# Side-chain swaps in a minibinder against HycA

The target is the formate hydrogenlyase regulatory protein HycA from Actinomycetes, or possibly one domain of it.

Target sequence: MRLPDVIPIKYEPDYRTGRIGRHAGGQFFADITGAYQEGVRPGRDWRNQQRIYAVLHLFDEIGHHTGSNLRFTGFRGDSPAAVEAAEQVLSNWLAGLDAVTNCSIGIRPFRVDFDNVVFGLIDETTDDPDEGHGGPWAELYPQRLGFYEPWNGEYDT

Starting binder sequence: MQKLIRAFIADIQTILEFANPKEQRKFREMLSTLKKYANDPDISIKTLEKLKKFVKKLKKKNPEQSHFLGDQIELIERTIEQVKEAKKEMELQ

In silico complex, binder last:
Amino acid sequence: MRLPDVIPIKYEPDYRTGRIGRHAGGQFFADITGAYQEGVRPGRDWRNQQRIYAVLHLFDEIGHHTGSNLRFTGFRGDSPAAVEAAEQVLSNWLAGLDAVTNCSIGIRPFRVDFDNVVFGLIDETTDDPDEGHGGPWAELYPQRLGFYEPWNGEYDT
Amino acid sequence: MQKLIRAFIADIQTILEFANPKEQRKFREMLSTLKKYANDPDISIKTLEKLKKFVKKLKKKNPEQSHFLGDQIELIERTIEQVKEAKKEMELQ
Repeated sequence: MRLPDVIPIKYEPDYRTGRIGRHAGGQFFADITGAYQEGVRPGRDWRNQQRIYAVLHLFDEIGHHTGSNLRFTGFRGDSPAAVEAAEQVLSNWLAGLDAVTNCSIGIRPFRVDFDNVVFGLIDETTDDPDEGHGGPWAELYPQRLGFYEPWNGEYDT
Repeated sequence: MQKLIRAFIADIQTILEFANPKEQRKFREMLSTLKKYANDPDISIKTLEKLKKFVKKLKKKNPEQSHFLGDQIELIERTIEQVKEAKKEMELQ
């Protein structure tokens, strides 16, 4: 079993896909998210280990990744300032896009490594339900949104 | 109440990084229930109590992450109280 070539992502204005859609150059996925660098295991001081990122992924009309803007703005323990800084950065990036409309998108898997953090939509398909989900599965990192059959854009958190 | 539950889900999901595949599926099922029934305080409280028990078990199994998981339990407890307060306000309307 395999992923479809294009993975739909549903626009949900009041949840975790509230800043996605189309612009003059294609499609976009925007978010503010917490992440850990590879190999970090959160301990007592986890609020100073979880990094806050402003995220803008760009895609062409048929869903190929064309670029990303990624910015570390502070640690979770620096909130609300870190989150407010990320909001401002993302607002500025979105203002640079022309003809923005928020809507569901269709994108292809992609991966970006930045600051020792994995970003992207990654094929996590497994045959063994004891080792994974037991079928086609695409997961968006670092947010951990999981996409699955019947590929209607809905996701698990 | 929906905004409260959705913010909680975004905050608590980092536990997925530390669960095995079976635990991840169970955790995702509880979060899916919270998302689906975010406007129902009784279902939300019941599900949050189940989630608290789940994270308490995970904490016992993972002593090196005990402080992190303890903070997540406190977040769940605080969220339960916020849902209870929201429920009282709904009943006064």

All structures and binding effects described here are computed predictions, and none has been measured in a laboratory.

Trial 1. The swap Q13Y replaces a glutamine in the binder's first helix that only grazes target Arg16, Pro142, Gln143, Arg144 and Thr157. The variant outperforms the starting design in silico and becomes the current lead. Tyr13 rests against target Arg16, Gln143, Arg144 and Thr157 and hydrogen-bonds to Thr33 and the Gly34 backbone, while binder Gln65 gains a hydrogen bond to target Arg41. In this design, the ring probably helps by filling loosely occupied space.

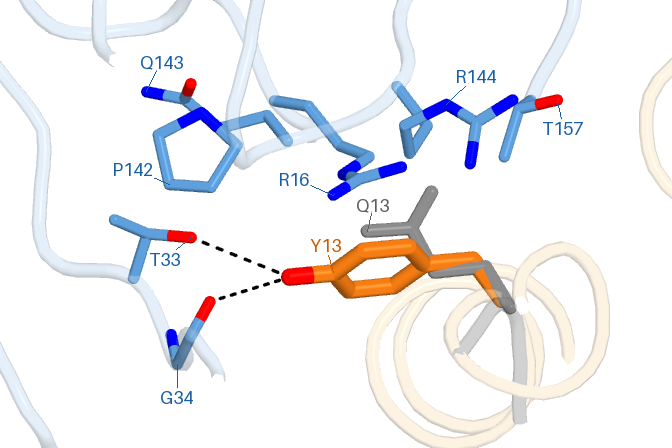
Q13Y near target Arg16, Thr33, Gln143 and Arg144, with the old side chain gray, the new one orange and target residues blue. Dashes in these pictures mark polar contacts in a single prediction; the text follows the consensus of the predictions, so the two can differ.

Trial 2. R28A and Q65E are made together. Binder Arg28, in the second helix, lies against target Trp137, forms a salt bridge with Glu139, and hydrogen-bonds to Thr157 and the backbones of Arg144 and Asp156. Binder Gln65, in a loop, leans on target Arg41 and hydrogen-bonds to it. Computed binding goes down sharply, and both swaps are dropped. The variant cannot be placed reliably on the target. Losing the arginine's network is a plausible cause, but this trial cannot separate the swaps.

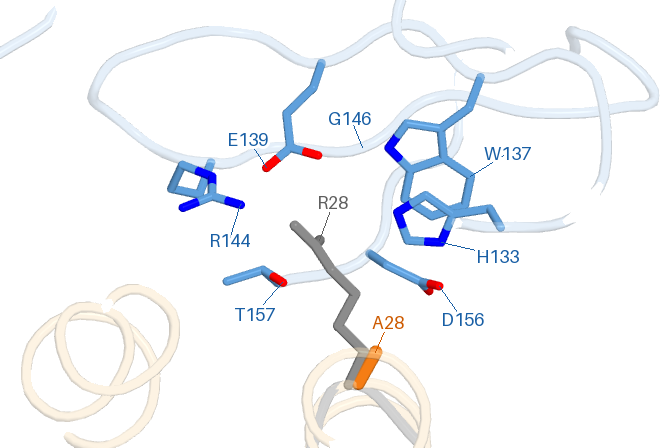
R28A, overlaid on the earlier design's pose, near target Trp137, Glu139, Arg144 and Asp156.

Trial 3. E17D shortens an acidic side chain in the binder's first helix that forms a salt bridge with target Arg144. The predicted effect is large and positive, making this the current lead. Asp17 keeps the bridge. Binder Arg28 now also presses against target Asp156, and binder Lys35 hydrogen-bonds to the backbone of target Tyr155, although binder Tyr13 loses touch with target Thr157. A shorter bridge may seat the helices more snugly, but these modest changes do not fully explain so large a gain.

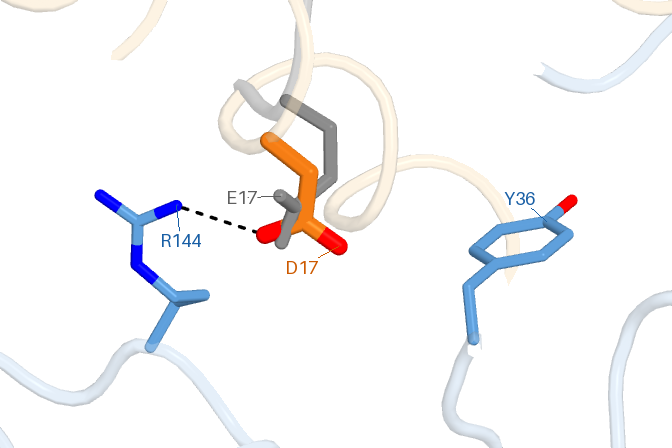
E17D beside target Tyr36 and Arg144.

Trial 4. Y13E puts an acid in place of the binder ring that contacts target Arg16, Gln143 and Arg144 and hydrogen-bonds to Thr33 and Gly34. The variant scores far below the current lead and is set aside. Glu13 forms only a salt bridge with target Arg16, and binder Phe18, Gln24 and Arg28 lose contacts with target Tyr36, Arg144 and Trp137, respectively. Stripping water from a charged group is costly, and here the new bridge probably fails to repay that cost and the wider disturbance.

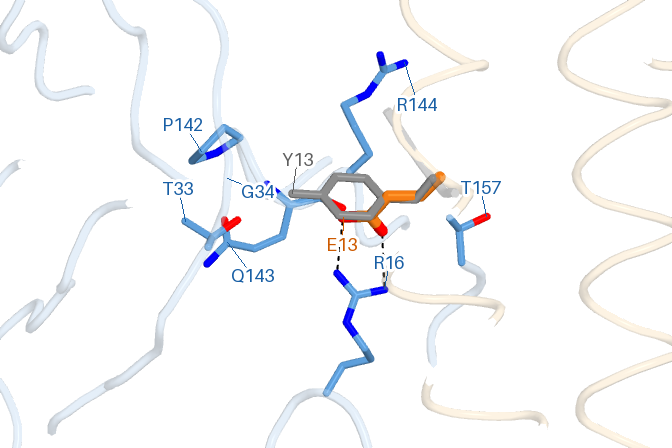
Y13E among target Arg16, Thr33, Gly34 and Arg144.

Trial 5. Y13H tries a smaller, more polar ring where the binder's tyrosine reaches target Thr33 and Gly34. It is predicted to bind worse, so tyrosine stays. His13 still lies against target Gln143 and Arg144, but its hydrogen bonds go to Arg16 and the Pro142 backbone. These may not compensate for partly burying a polar ring.

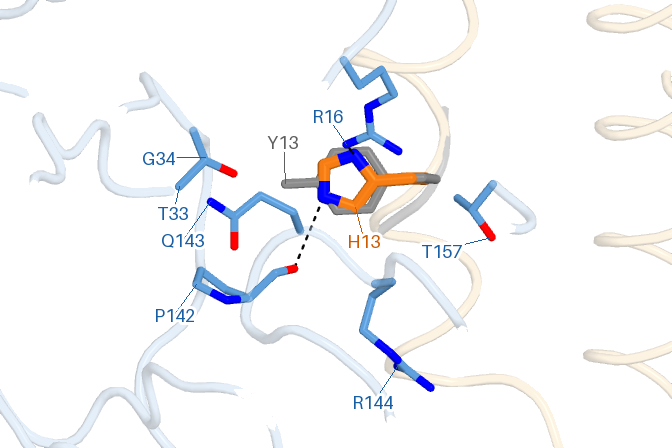
Y13H with target Arg16, Pro142, Gln143 and Arg144.

Trial 6. In the binder's fourth helix, H67I replaces a histidine that rests on target Arg44 and hydrogen-bonds to it. The variant underperforms in silico and is not kept. Ile67 retains the contact without the bond. Either the missing bond or the change from a flat ring to a branched chain could be responsible.

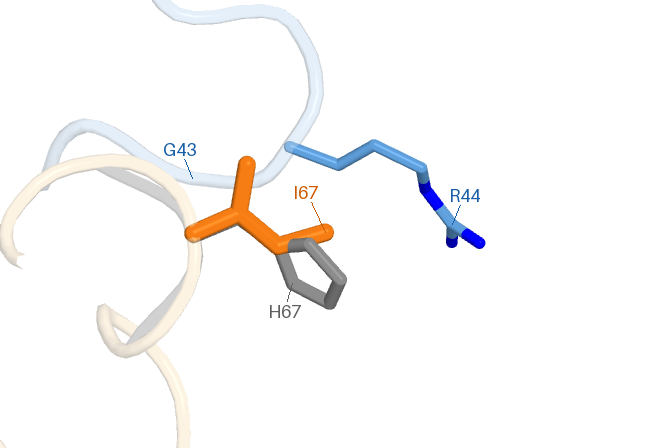
H67I next to target Gly43 and Arg44.

Trial 7. K35M removes the charge from a second-helix binder lysine that pairs with target Glu12, lies along Tyr15 and hydrogen-bonds to the Tyr155 backbone. The predicted effect is negative, and the current lead stands. Met35 keeps only the contact with target Tyr15. Binder Ile9, Leu16 and Phe18 pick up contacts, but these apparently cannot replace the polar interactions of the lysine's tip.

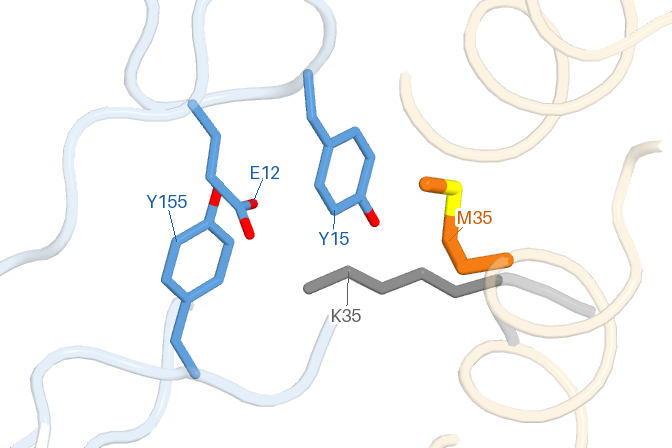
K35M near target Glu12, Tyr15 and Tyr155.

Trial 8. R6Y and T14L both alter the binder's first helix. Arg6 touches target Tyr15 and hydrogen-bonds to the Asp14 backbone, while binder Thr14 sits against target Tyr36. Computed binding goes up, and both swaps join the current lead. Tyr6 lies against target Asp14 and Tyr15, and binder Leu14 reaches target Gly34, Tyr36 and Gln50. Binder Ile9 also trades target Thr157 for Tyr15. Broader nonpolar contact is a likely reason, though neither swap can be credited alone.

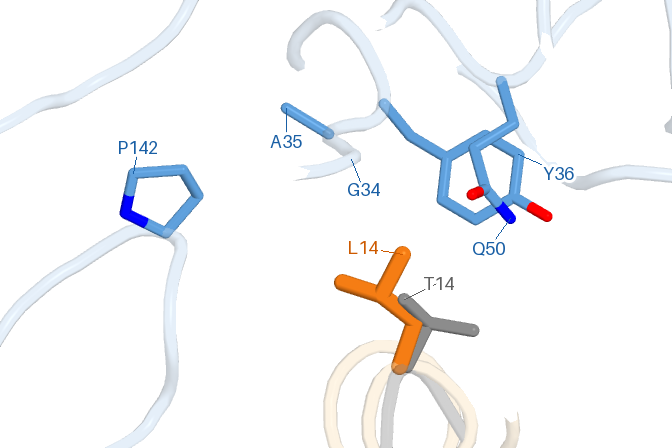
T14L among target Gly34, Tyr36 and Gln50.

Trial 9. I9D places a charge where the binder's first-helix isoleucine meets target Tyr15. This variant is predicted to bind far worse and is discarded. Asp9 still touches that tyrosine and even hydrogen-bonds to it. However, among other shifts, binder Phe18 loses target Tyr36, and binder Arg28 loses its bond to the backbone of target Asp156. A carboxylate probably suits this aromatic surface poorly and unsettles other parts of the interface.

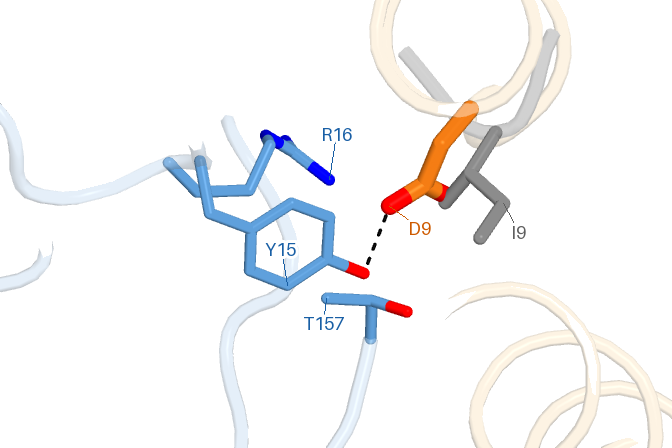
I9D beside target Tyr15, Arg16 and Thr157.

Trial 10. Y13S removes the binder ring that now touches target Arg16, Gln143, Arg144 and Thr157 and hydrogen-bonds to Thr33. Computed binding is essentially unchanged, and the current lead keeps its tyrosine. Ser13 only brushes target Arg16, Gln143 and Thr157, so the contacts do not explain the tie. Perhaps a small residue avoids the burial cost of larger polar ones, or the ring matters less with binder Tyr6 and Leu14 present.

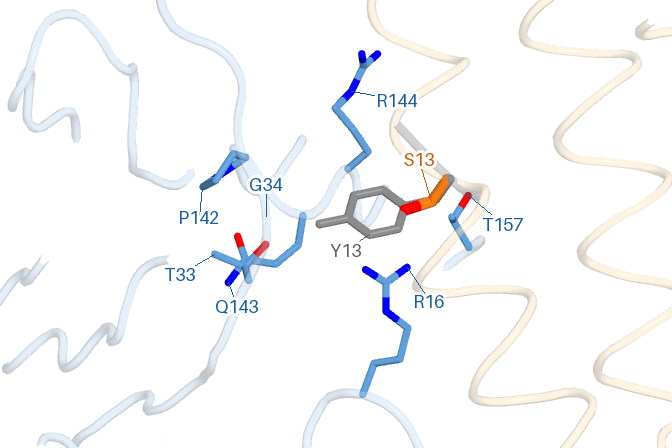
Y13S with target Arg16, Thr33, Gln143 and Thr157.

Trial 11. H67F returns to the binder histidine that touches and hydrogen-bonds to target Arg44. The variant scores about level with the current lead, which retains histidine. Phe67 rests on the arginine without a hydrogen bond. Since isoleucine also lacks that bond and fares worse, a flat ring seems to be what matters here.

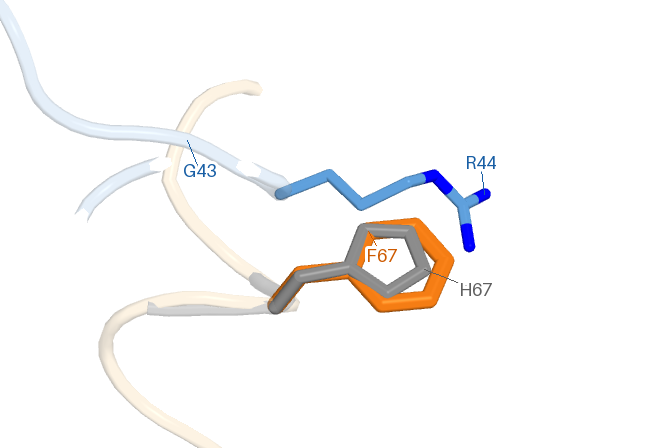
H67F next to target Gly43 and Arg44.

Trial 12. F68H changes a fourth-helix binder phenylalanine nestled against target Pro42, Gly43 and Trp46. It scores below the current lead and is dropped. His68 touches target Tyr36, Pro42 and Trp46 and hydrogen-bonds to Tyr36, while binder Gln65 loses its hold on target Arg41. The proline and tryptophan surfaces probably favor a nonpolar ring.

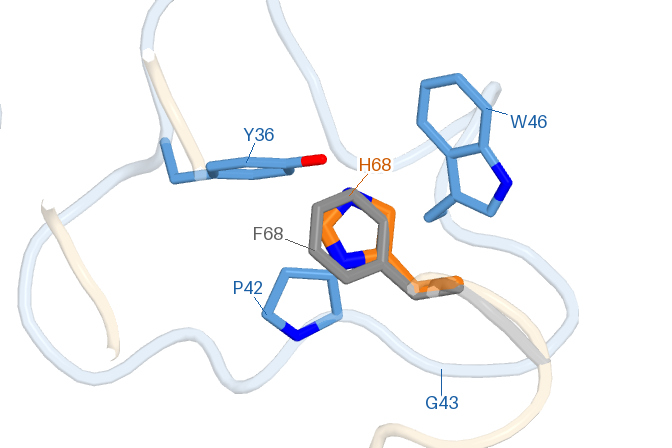
F68H among target Tyr36, Pro42, Gly43 and Trp46.

Trial 13. L31H replaces a leucine in the binder's second helix that scarcely reaches target Thr157. The predicted effect is strongly negative, so leucine remains. His31 presses on that threonine and hydrogen-bonds to its backbone, but binder Tyr13 loses target Arg16 and Thr157, and binder Leu14 loses target Gly34. The new contact may come at the expense of the first helix's fit.

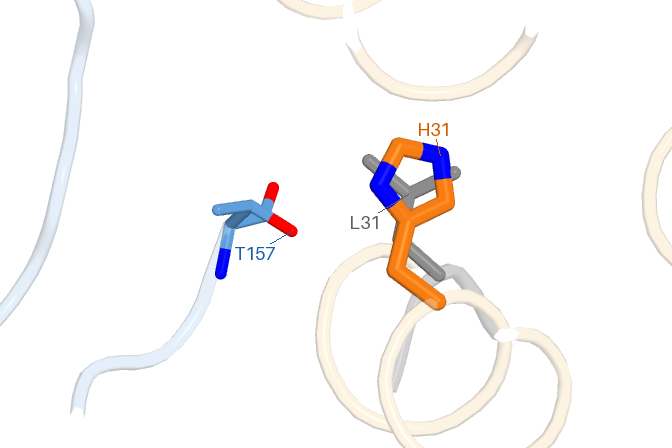
L31H beside target Thr157.

Trial 14. R28G, made alone, removes the binder side chain that engages target Trp137, Glu139, Arg144, Asp156 and Thr157. The variant underperforms by a wide margin in silico and is not carried forward. Gly28 makes no lasting contact, and the binder adopts a different pose. This suggests that the arginine anchors the binder's orientation, although glycine may also destabilize the helix.

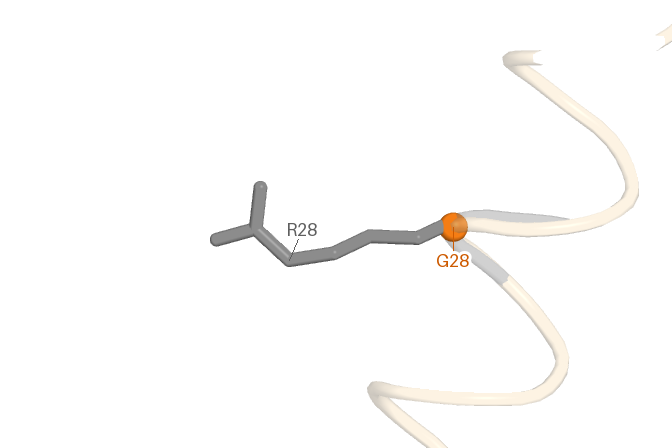
R28G, with the earlier binder overlaid on the variant's pose and no target residues drawn.

Trial 15. R28K and F68V are combined, altering the binder arginine that bridges to target Glu139 and the phenylalanine that sits against target Pro42, Gly43 and Trp46. Computed binding goes down steeply, and neither swap is kept. No dependable bound arrangement emerges. Lysine preserves the charge but may not reproduce arginine's hydrogen bonds, and valine offers less surface than phenylalanine. Either or both could account for the loss.

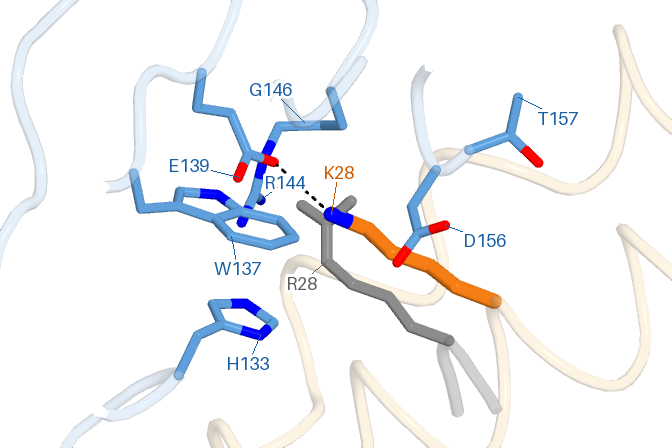
R28K near target Trp137, Glu139, Asp156 and Thr157.

The best design overall comes from trial 8 and carries R6Y, Q13Y, T14L and E17D. It is predicted to bind far better than the starting design, with a confidently modelled interface.

Final binder sequence: MQKLIYAFIADIYLILDFANPKEQRKFREMLSTLKKYANDPDISIKTLEKLKKFVKKLKKKNPEQSHFLGDQIELIERTIEQVKEAKKEMELQ

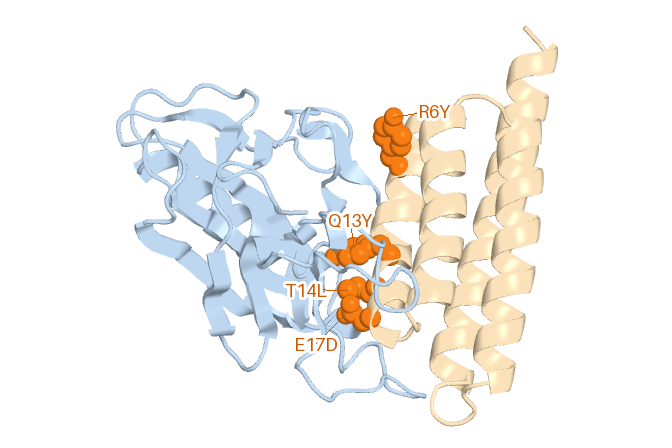
The whole final complex, with the target pale blue, the binder pale orange and side chains that differ from the start as orange spheres.

Against HycA, the predictions favor a binder with well-placed charges: arginine at 28 for target Glu139 and the nearby backbone, aspartate over glutamate at 17 for target Arg144, and lysine at 35 for target Glu12. They also favor nonpolar surfaces, with isoleucine at 9 against target Tyr15 and phenylalanine at 68 against target Pro42 and Trp46. Binder Tyr6 and Leu14 are favored as a pair. Position 67 suits a flat ring, either histidine or phenylalanine, beside target Arg44. Position 13 suits tyrosine, though serine does about as well in the final design.

The predictions disfavor acids at binder positions 9 and 13, histidine at 13, 31 or 68, isoleucine at 67, and the loss of Arg28 or Lys35. Several of those swaps add a hydrogen bond or salt bridge and still lower computed binding, so weigh each new contact against what the rest of the interface gives up.